Researcher: The target is a group-specific protein from the Bacillus cereus group, possibly a single domain of it: MATYTFEPKTINDTDSEFVLKVVGNREISIKFDVNTAVSELMESGGFTHLLPVYDNEEELLCFELHNTRGIKFTDEKGVYKKQVPATSVANAMFKVMELKCGDILKLRKINRSLICEISKK

The starting design is a 65-residue minibinder: GPKSREELRAEYAAEFRAVVERYPREDLEDRLEAAFAERARRSPMSRTEWNVQASVLLEFLKALQ

Folding the sequences together gives this model.
Amino acid sequence: MATYTFEPKTINDTDSEFVLKVVGNREISIKFDVNTAVSELMESGGFTHLLPVYDNEEELLCFELHNTRGIKFTDEKGVYKKQVPATSVANAMFKVMELKCGDILKLRKINRSLICEISKK
Amino acid sequence: GPKSREELRAEYAAEFRAVVERYPREDLEDRLEAAFAERARRSPMSRTEWNVQASVLLEFLKALQ
């Protein structure tokens, strides 16, 4: 008699891999969905917001961690959320950089308050 | 006037290259990140300086992969 146990593989990226997904319809209902690593980085550092910053000369997208600027990742009770509305910000970003719904951005921690997209080039 | 992006890139690249030449490969990721953090502690940096330094750091880290 054989017993087979099928454990789901935990897709917690390594502590060094941070992920943000652009989810939804390009023009409406766009959300940013972050993985556990990003959420824990914000919570452990006491930050509630991610501010996208794009430098077109460096072709570099970063997210600054803030408490008053950017996209809020907490509800009104201060509970952290992994998926939040981002329609207006995403549409603004679409106009100035190569970004679209469905994109998965792999990010690297630069310091305690700055995570940046890993270049694919 | 302020340094150009090209001047900043060259400066940061030289600093990170010195790290690459000094330490063994298995230590480089930590040492490069420490060099970035040390420079950030030394003086306030403009947005452009942060962006260029981060860009150069990421190029070096990617080259380790």

What is the site like?

Modeller: It lies mostly on strands, where the target has nonpolar Leu51, Val53, Leu60, Cys62, Ile110 and Ile115, along with Asp55, Glu64, Arg108, Ser113 and Glu117. Loops add Glu57, Glu58, Arg69 and Asn111. The starting binder has three helices and cannot be placed reliably against the target. All structures here, and all verdicts on whether binding rises, falls or holds, are computed rather than measured.

Researcher: Each step is compared with the best design so far. What does A54G do, in the binder's third helix?

Modeller: It is predicted to weaken binding, so Ala54 stays. Neither version has a dependable pose, so contacts cannot explain this. Glycine's flexibility may make the helix less stable.

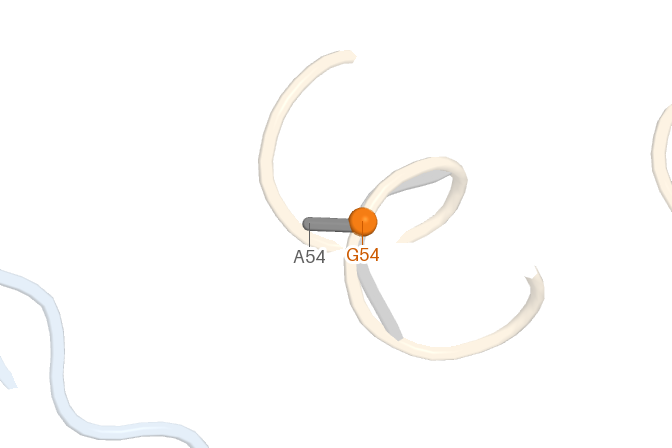
A54G, with the old binder laid onto the new pose, the old side chain gray and the new orange; target residues, blue in close-ups, are too distant to be drawn here. In every panel, a dashed line is a polar contact in that particular model; the text follows the consensus of the predictions, so the two can differ.

Researcher: And L61M, further along that helix?

Modeller: Predicted binding is about the same, and the mutation is left behind. Methionine is a flexible, nonpolar stand-in for leucine, and the binder's placement is uncertain with either.

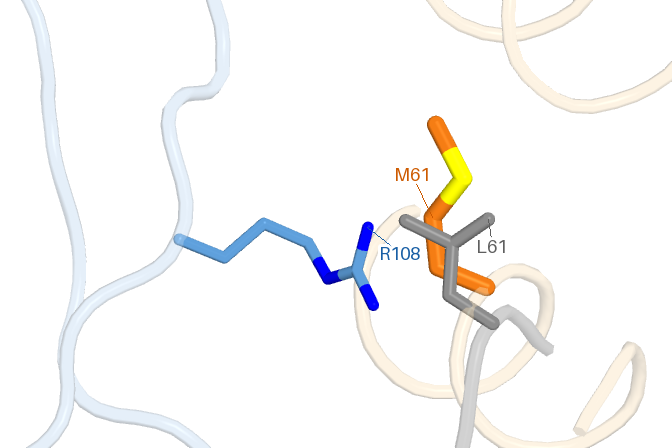
L61M, shown with the target's Arg108.

Researcher: What about R5P in the first helix with L58W in the third?

Modeller: The pair is expected to hurt and is dropped. There are no trustworthy contacts to compare. Proline removes a positive charge and constrains the backbone, while tryptophan adds bulk, and either could be responsible.

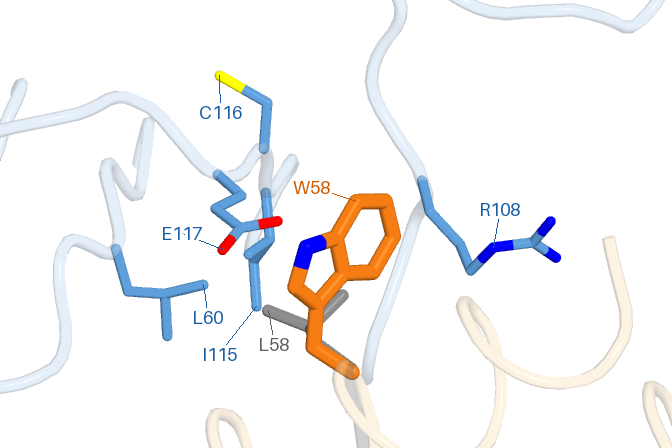
L58W, with the old binder laid onto the new pose, near target residues Leu60, Arg108, Ile115 and Glu117.

Researcher: How does R5H fare with R47Y, in the third helix?

Modeller: Binding is predicted to hold roughly steady, so both binder arginines remain. Replacing them with aromatic side chains leaves the pose unresolved.

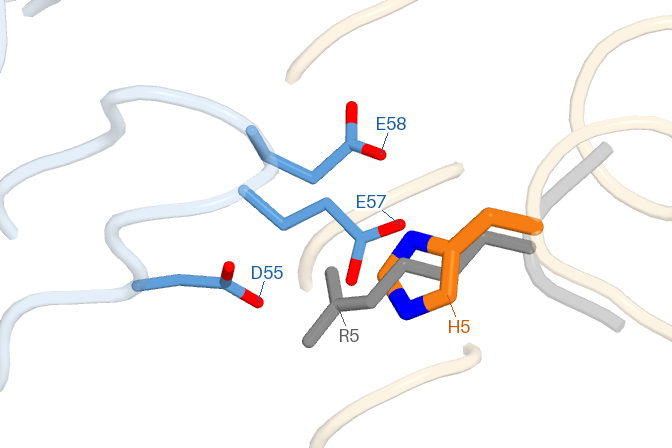
R5H beside the target's Asp55, Glu57 and Glu58.

Researcher: And R5I together with L61P?

Modeller: That is predicted to impair binding and is not kept. Proline lacks the backbone hydrogen a helix uses for bonding, so it may disrupt the third helix. With no settled pose and two mutations at once, that is only an inference.

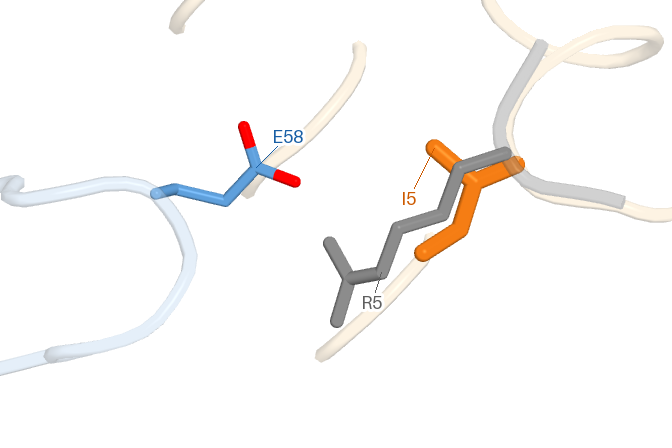
R5I and the target's Glu58, with the old binder laid onto the new pose.

Researcher: What happens with S55L?

Modeller: No real change in binding is expected, and Ser55 stays. A small hydroxyl side chain on the third helix gives way to a larger hydrocarbon, but neither version docks convincingly.

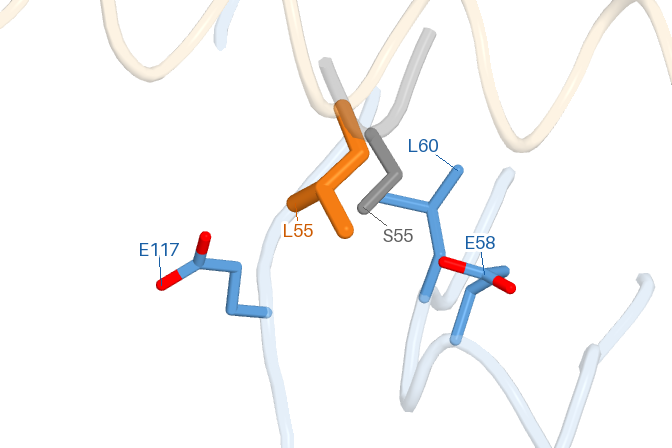
S55L among target residues Glu58, Leu60 and Glu117.

Researcher: Suppose E29P, in the second helix, comes with L58K?

Modeller: Predicted binding stays about level, and neither is adopted. A helical proline and a charge in place of leucine are drastic changes, but a binder with no clear pose before or after may have little to lose.

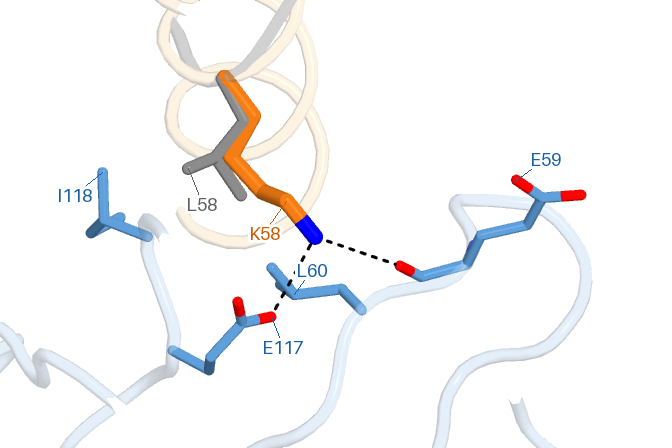
L58K, with the old binder laid onto the new pose, near target residues Glu59, Leu60, Glu117 and Ile118.

Researcher: What does R5A do alone?

Modeller: It is predicted to weaken binding, so the binder keeps Arg5. Arginine's reach or charge may be useful, though no reliable contacts show why, and its replacement by histidine alongside R47Y made little difference.

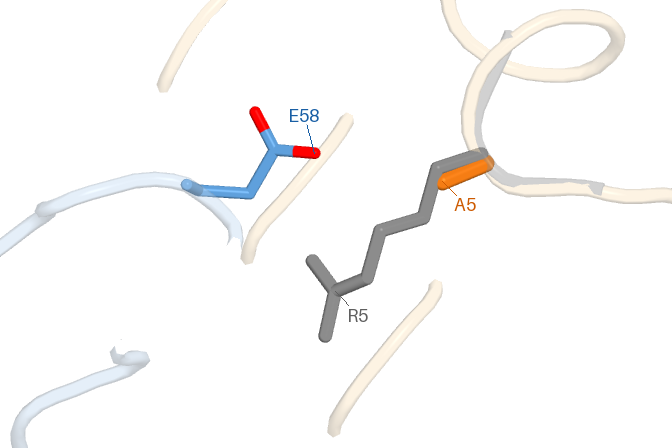
R5A near the target's Glu58, with the old binder laid onto the new pose.

Researcher: And R5T with L61A?

Modeller: They are expected to leave binding much as it was, and are set aside. Unlike the start, this variant can be placed on the target. However, the binder's Thr5 only grazes the target's Glu58, and its Ala61 scarcely reaches the target's Arg108.

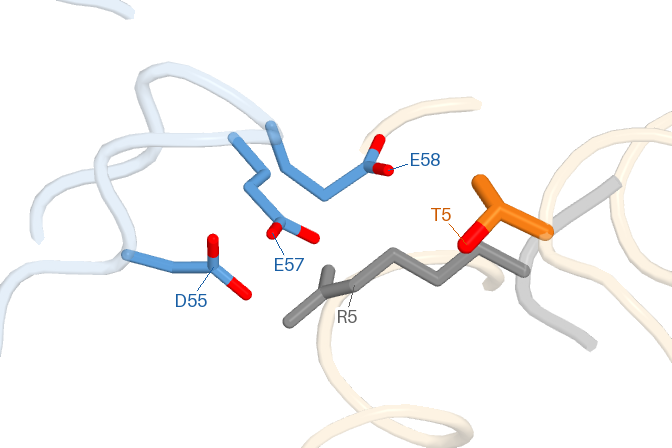
R5T with target residues Asp55, Glu57 and Glu58.

Researcher: What if R5H is paired with W50L?

Modeller: The prediction is essentially unchanged binding, so neither carries forward. Leucine shrinks the side chain at position 50, on the third helix, and removes its aromatic character. The pose remains uncertain.

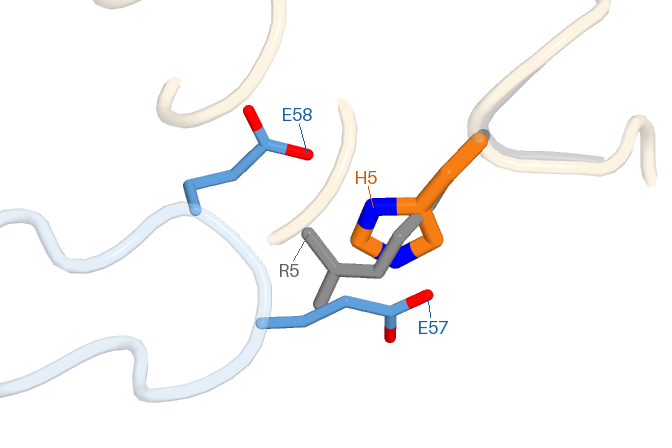
R5H, with the old binder laid onto the new pose, beside the target's Glu57 and Glu58.

Researcher: How about R47Q?

Modeller: It is expected to hurt, leaving the start as the best design so far. Glutamine is shorter and neutral, but charge alone is a doubtful explanation, since tyrosine was tolerated here alongside R5H. Neither pose is firm enough to settle it.

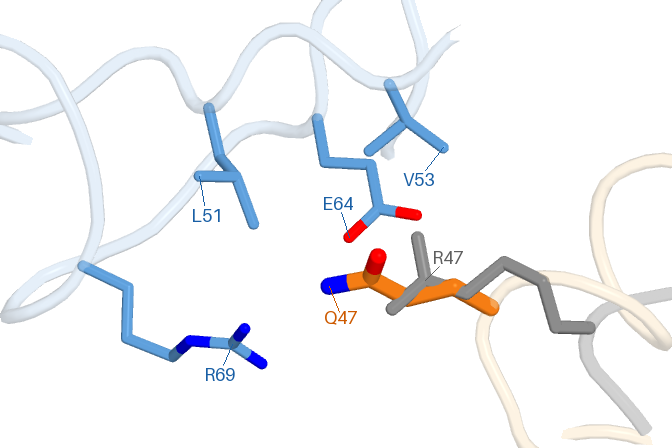
R47Q with the target's Leu51, Val53, Glu64 and Arg69.

Researcher: What does W50F do?

Modeller: It is predicted to strengthen binding greatly, and this becomes the best design so far. With Trp50 the binder had no dependable placement, whereas Phe50 rests against the target's Ile110, Ser113 and Ile115. A single flat ring plausibly fits this largely nonpolar strand surface where tryptophan is too bulky. Leucine brought no such gain when paired with R5H, which suggests that being smaller is not enough.

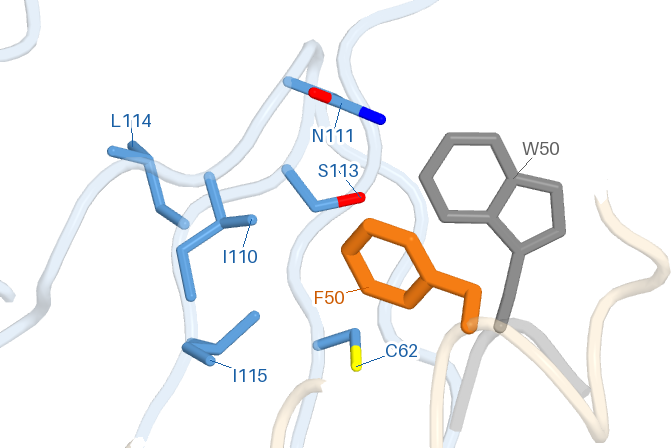
W50F among target residues including Cys62, Ile110, Ser113 and Ile115.

Researcher: With Phe50 in place, what about R5K and S55A?

Modeller: Together they are predicted to impair binding severely, and both are discarded. In the best design so far, the binder's Arg5 forms salt bridges with the target's Asp55, Glu57 and Glu58, and also lies against Glu57. The binder's Ser55 touches Glu58 and hydrogen-bonds to it. The variant no longer has a reliable pose.

Lysine keeps the charge but lacks arginine's broad guanidinium group, which can engage several carboxylates, and alanine has no hydroxyl. Either loss could matter, however conservative the mutations look.

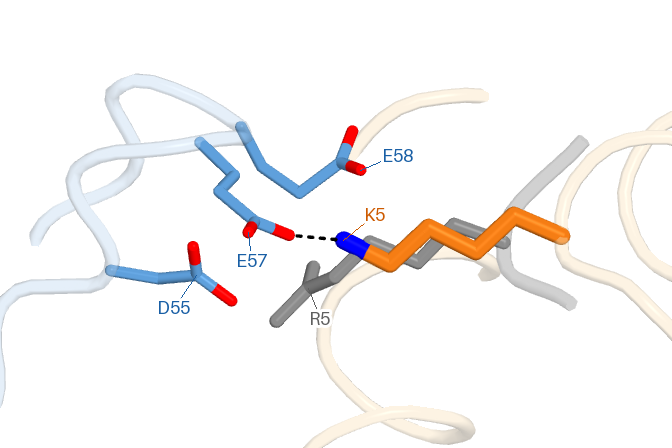
R5K beside target residues Asp55, Glu57 and Glu58.

Researcher: And M45L, in a binder loop, with N51F in the third helix?

Modeller: This pair is predicted to improve binding by a wide margin, and both join W50F in the best design so far. The binder's Asn51 hydrogen-bonded to the target's Asp55 and lay against Asp55 and Leu60. Phe51 gives up the hydrogen bond, keeps both neighbours and also reaches the target's Val53 and Cys62. Covering that nonpolar patch may be worth more than the polar bond.

The interface shifts elsewhere too. The binder's Phe36 now meets the target's Asn111, its Leu58 moves from the target's Ile115 to Ile110, and its Phe50 loses touch with Ile110. Neither Met45 nor Leu45 makes a lasting target contact, so N51F seems the likelier cause, but no variant separates the two.

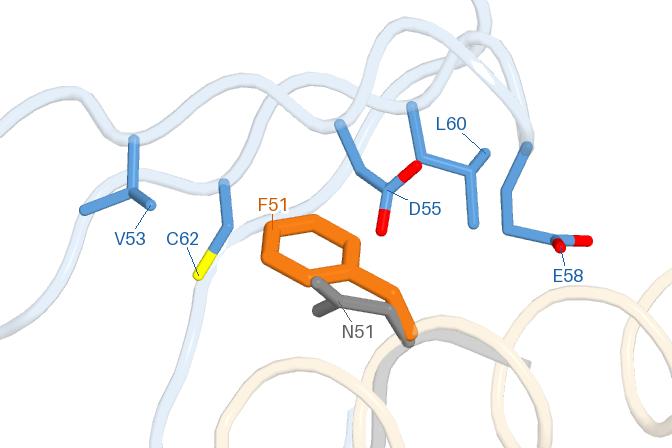
N51F with the target's Val53, Asp55, Glu58, Leu60 and Cys62.

Researcher: On that design, what do R47L and F50L do?

Modeller: They are predicted to weaken binding and are not retained. The binder's Arg47 lay against the target's Val53 and formed a salt bridge with Glu64, though close to the like charge of Arg69. Leu47 only brushes Glu64. Phe50 covered the target's Ser113 and Ile115, while Leu50 holds no consistent contact.

The binder's Phe51 gains contact with the target's Tyr54, but this and any relief of charge repulsion apparently fail to compensate. The cost cannot be divided between the mutations.

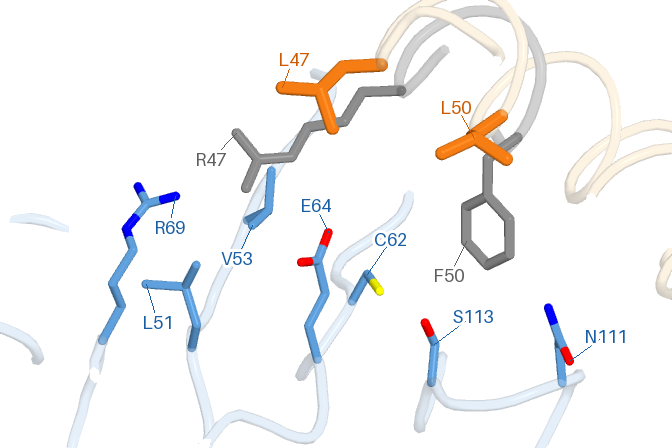
R47L and F50L with target residues including Val53, Glu64, Arg69 and Ser113.

Researcher: What about R5A combined with L58G?

Modeller: That is expected to hurt badly, so the best design so far stands. The binder's Ala5 keeps none of arginine's salt bridges to the acidic patch. Its Leu58 sat against the target's Leu60, Ile110 and Glu117, and Gly58 loses all of that. Contacts also vanish between binder Val52 and target Glu58, and between binder Leu57 and target Ile110. Lost charge pairing, lost packing and a looser helix could each contribute.

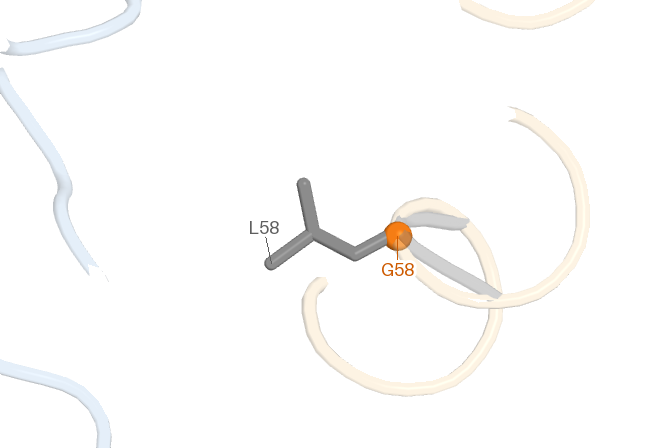
L58G, with the old binder laid onto the new pose and no target residue near enough to draw.

Researcher: And F50P by itself?

Modeller: It is predicted to impair binding sharply, so Phe50 stays. The ring's contacts with the target's Ser113 and Ile115 disappear, and proline makes no stable ones in return. The binder's Phe51 picks up the target's Tyr54 and its Leu58 picks up Ile115, without rescuing the result. Proline probably both leaves the surface uncovered and distorts the helix.

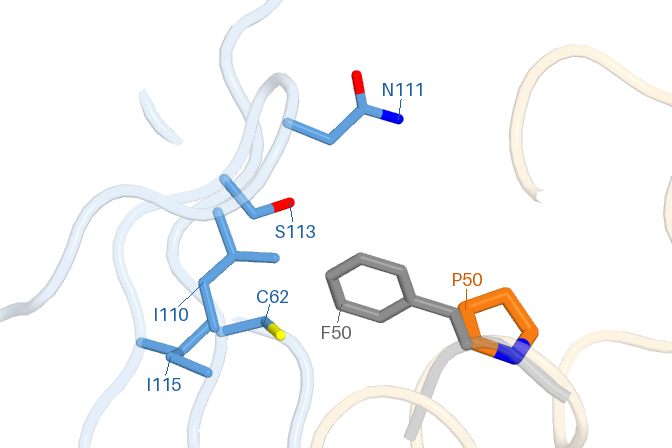
F50P with the target's Cys62, Ile110, Asn111, Ser113 and Ile115.

Researcher: How does the step with R5Q and E29R turn out?

Modeller: It is predicted to weaken binding greatly, and neither mutation is kept. Beforehand, the binder's Arg5 paired with the target's Asp55, Glu57 and Glu58, and its Glu29 formed a salt bridge with the target's Arg108. Afterwards the binder cannot be placed with confidence. Glutamine removes the charge facing the acidic patch, and Arg29 would set a positive charge opposite another. Both are plausible causes, and this step isolates neither.

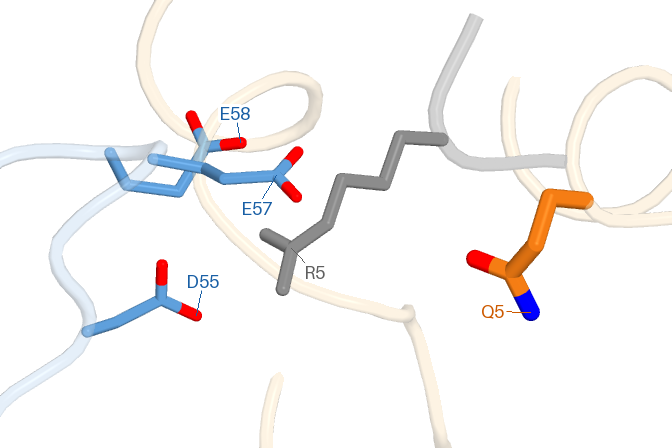
R5Q, with the variant laid onto the earlier design's pose, beside the target's Asp55, Glu57 and Glu58.

Researcher: Which design comes out best overall?

Modeller: The one carrying M45L, W50F and N51F. It is predicted to bind far more strongly than the start, and its modelled interface is confident. Its sequence is: GPKSREELRAEYAAEFRAVVERYPREDLEDRLEAAFAERARRSPLSRTEFFVQASVLLEFLKALQ

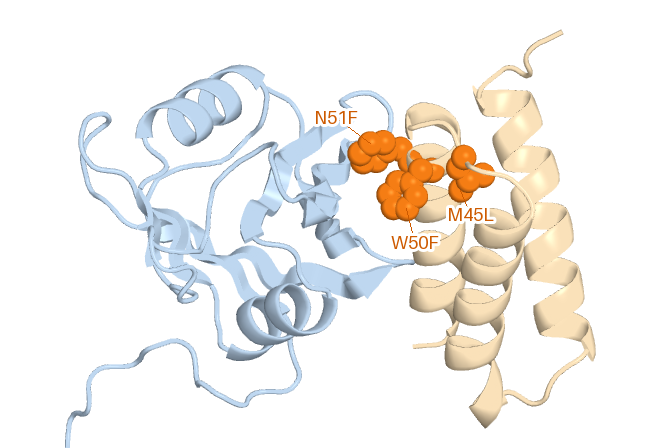
The whole final complex, with the target pale blue, the binder pale orange and the side chains that differ from the start as orange spheres.

Researcher: So what does this target want from a binder?

Modeller: The predictions favor a helix that lays nonpolar side chains across the target's strands. The clearest case is phenylalanine at binder position 50, over the target's Ser113 and Ile115. Phenylalanine is also favored at 51, over the target's Val53, Asp55, Leu60 and Cys62, though it arrived with M45L. The binder's Phe36, Leu57 and Leu58 gather around the target's Ile110, while its Val52 meets Glu58 and its Leu61 meets Arg108.

Around that core, the predictions favor complementary polar groups. The binder's Arg5 faces the target's Asp55, Glu57 and Glu58, with binder Arg9 and the Ser55 hydroxyl also engaging Glu58. Binder Glu29 and Glu33 pair with target Arg108, binder Arg47 with target Glu64, and binder Lys62 with target Glu117. Several of these positions were never mutated, or changed only in pairs once the pose was clear, so their individual worth is less certain.

The predictions argue against tryptophan or proline at binder position 50, and probably leucine too. They also favor keeping glycine and proline out of the third helix, preserving its nonpolar side chains, and leaving intact the charges that face the target's acidic patch and Arg108.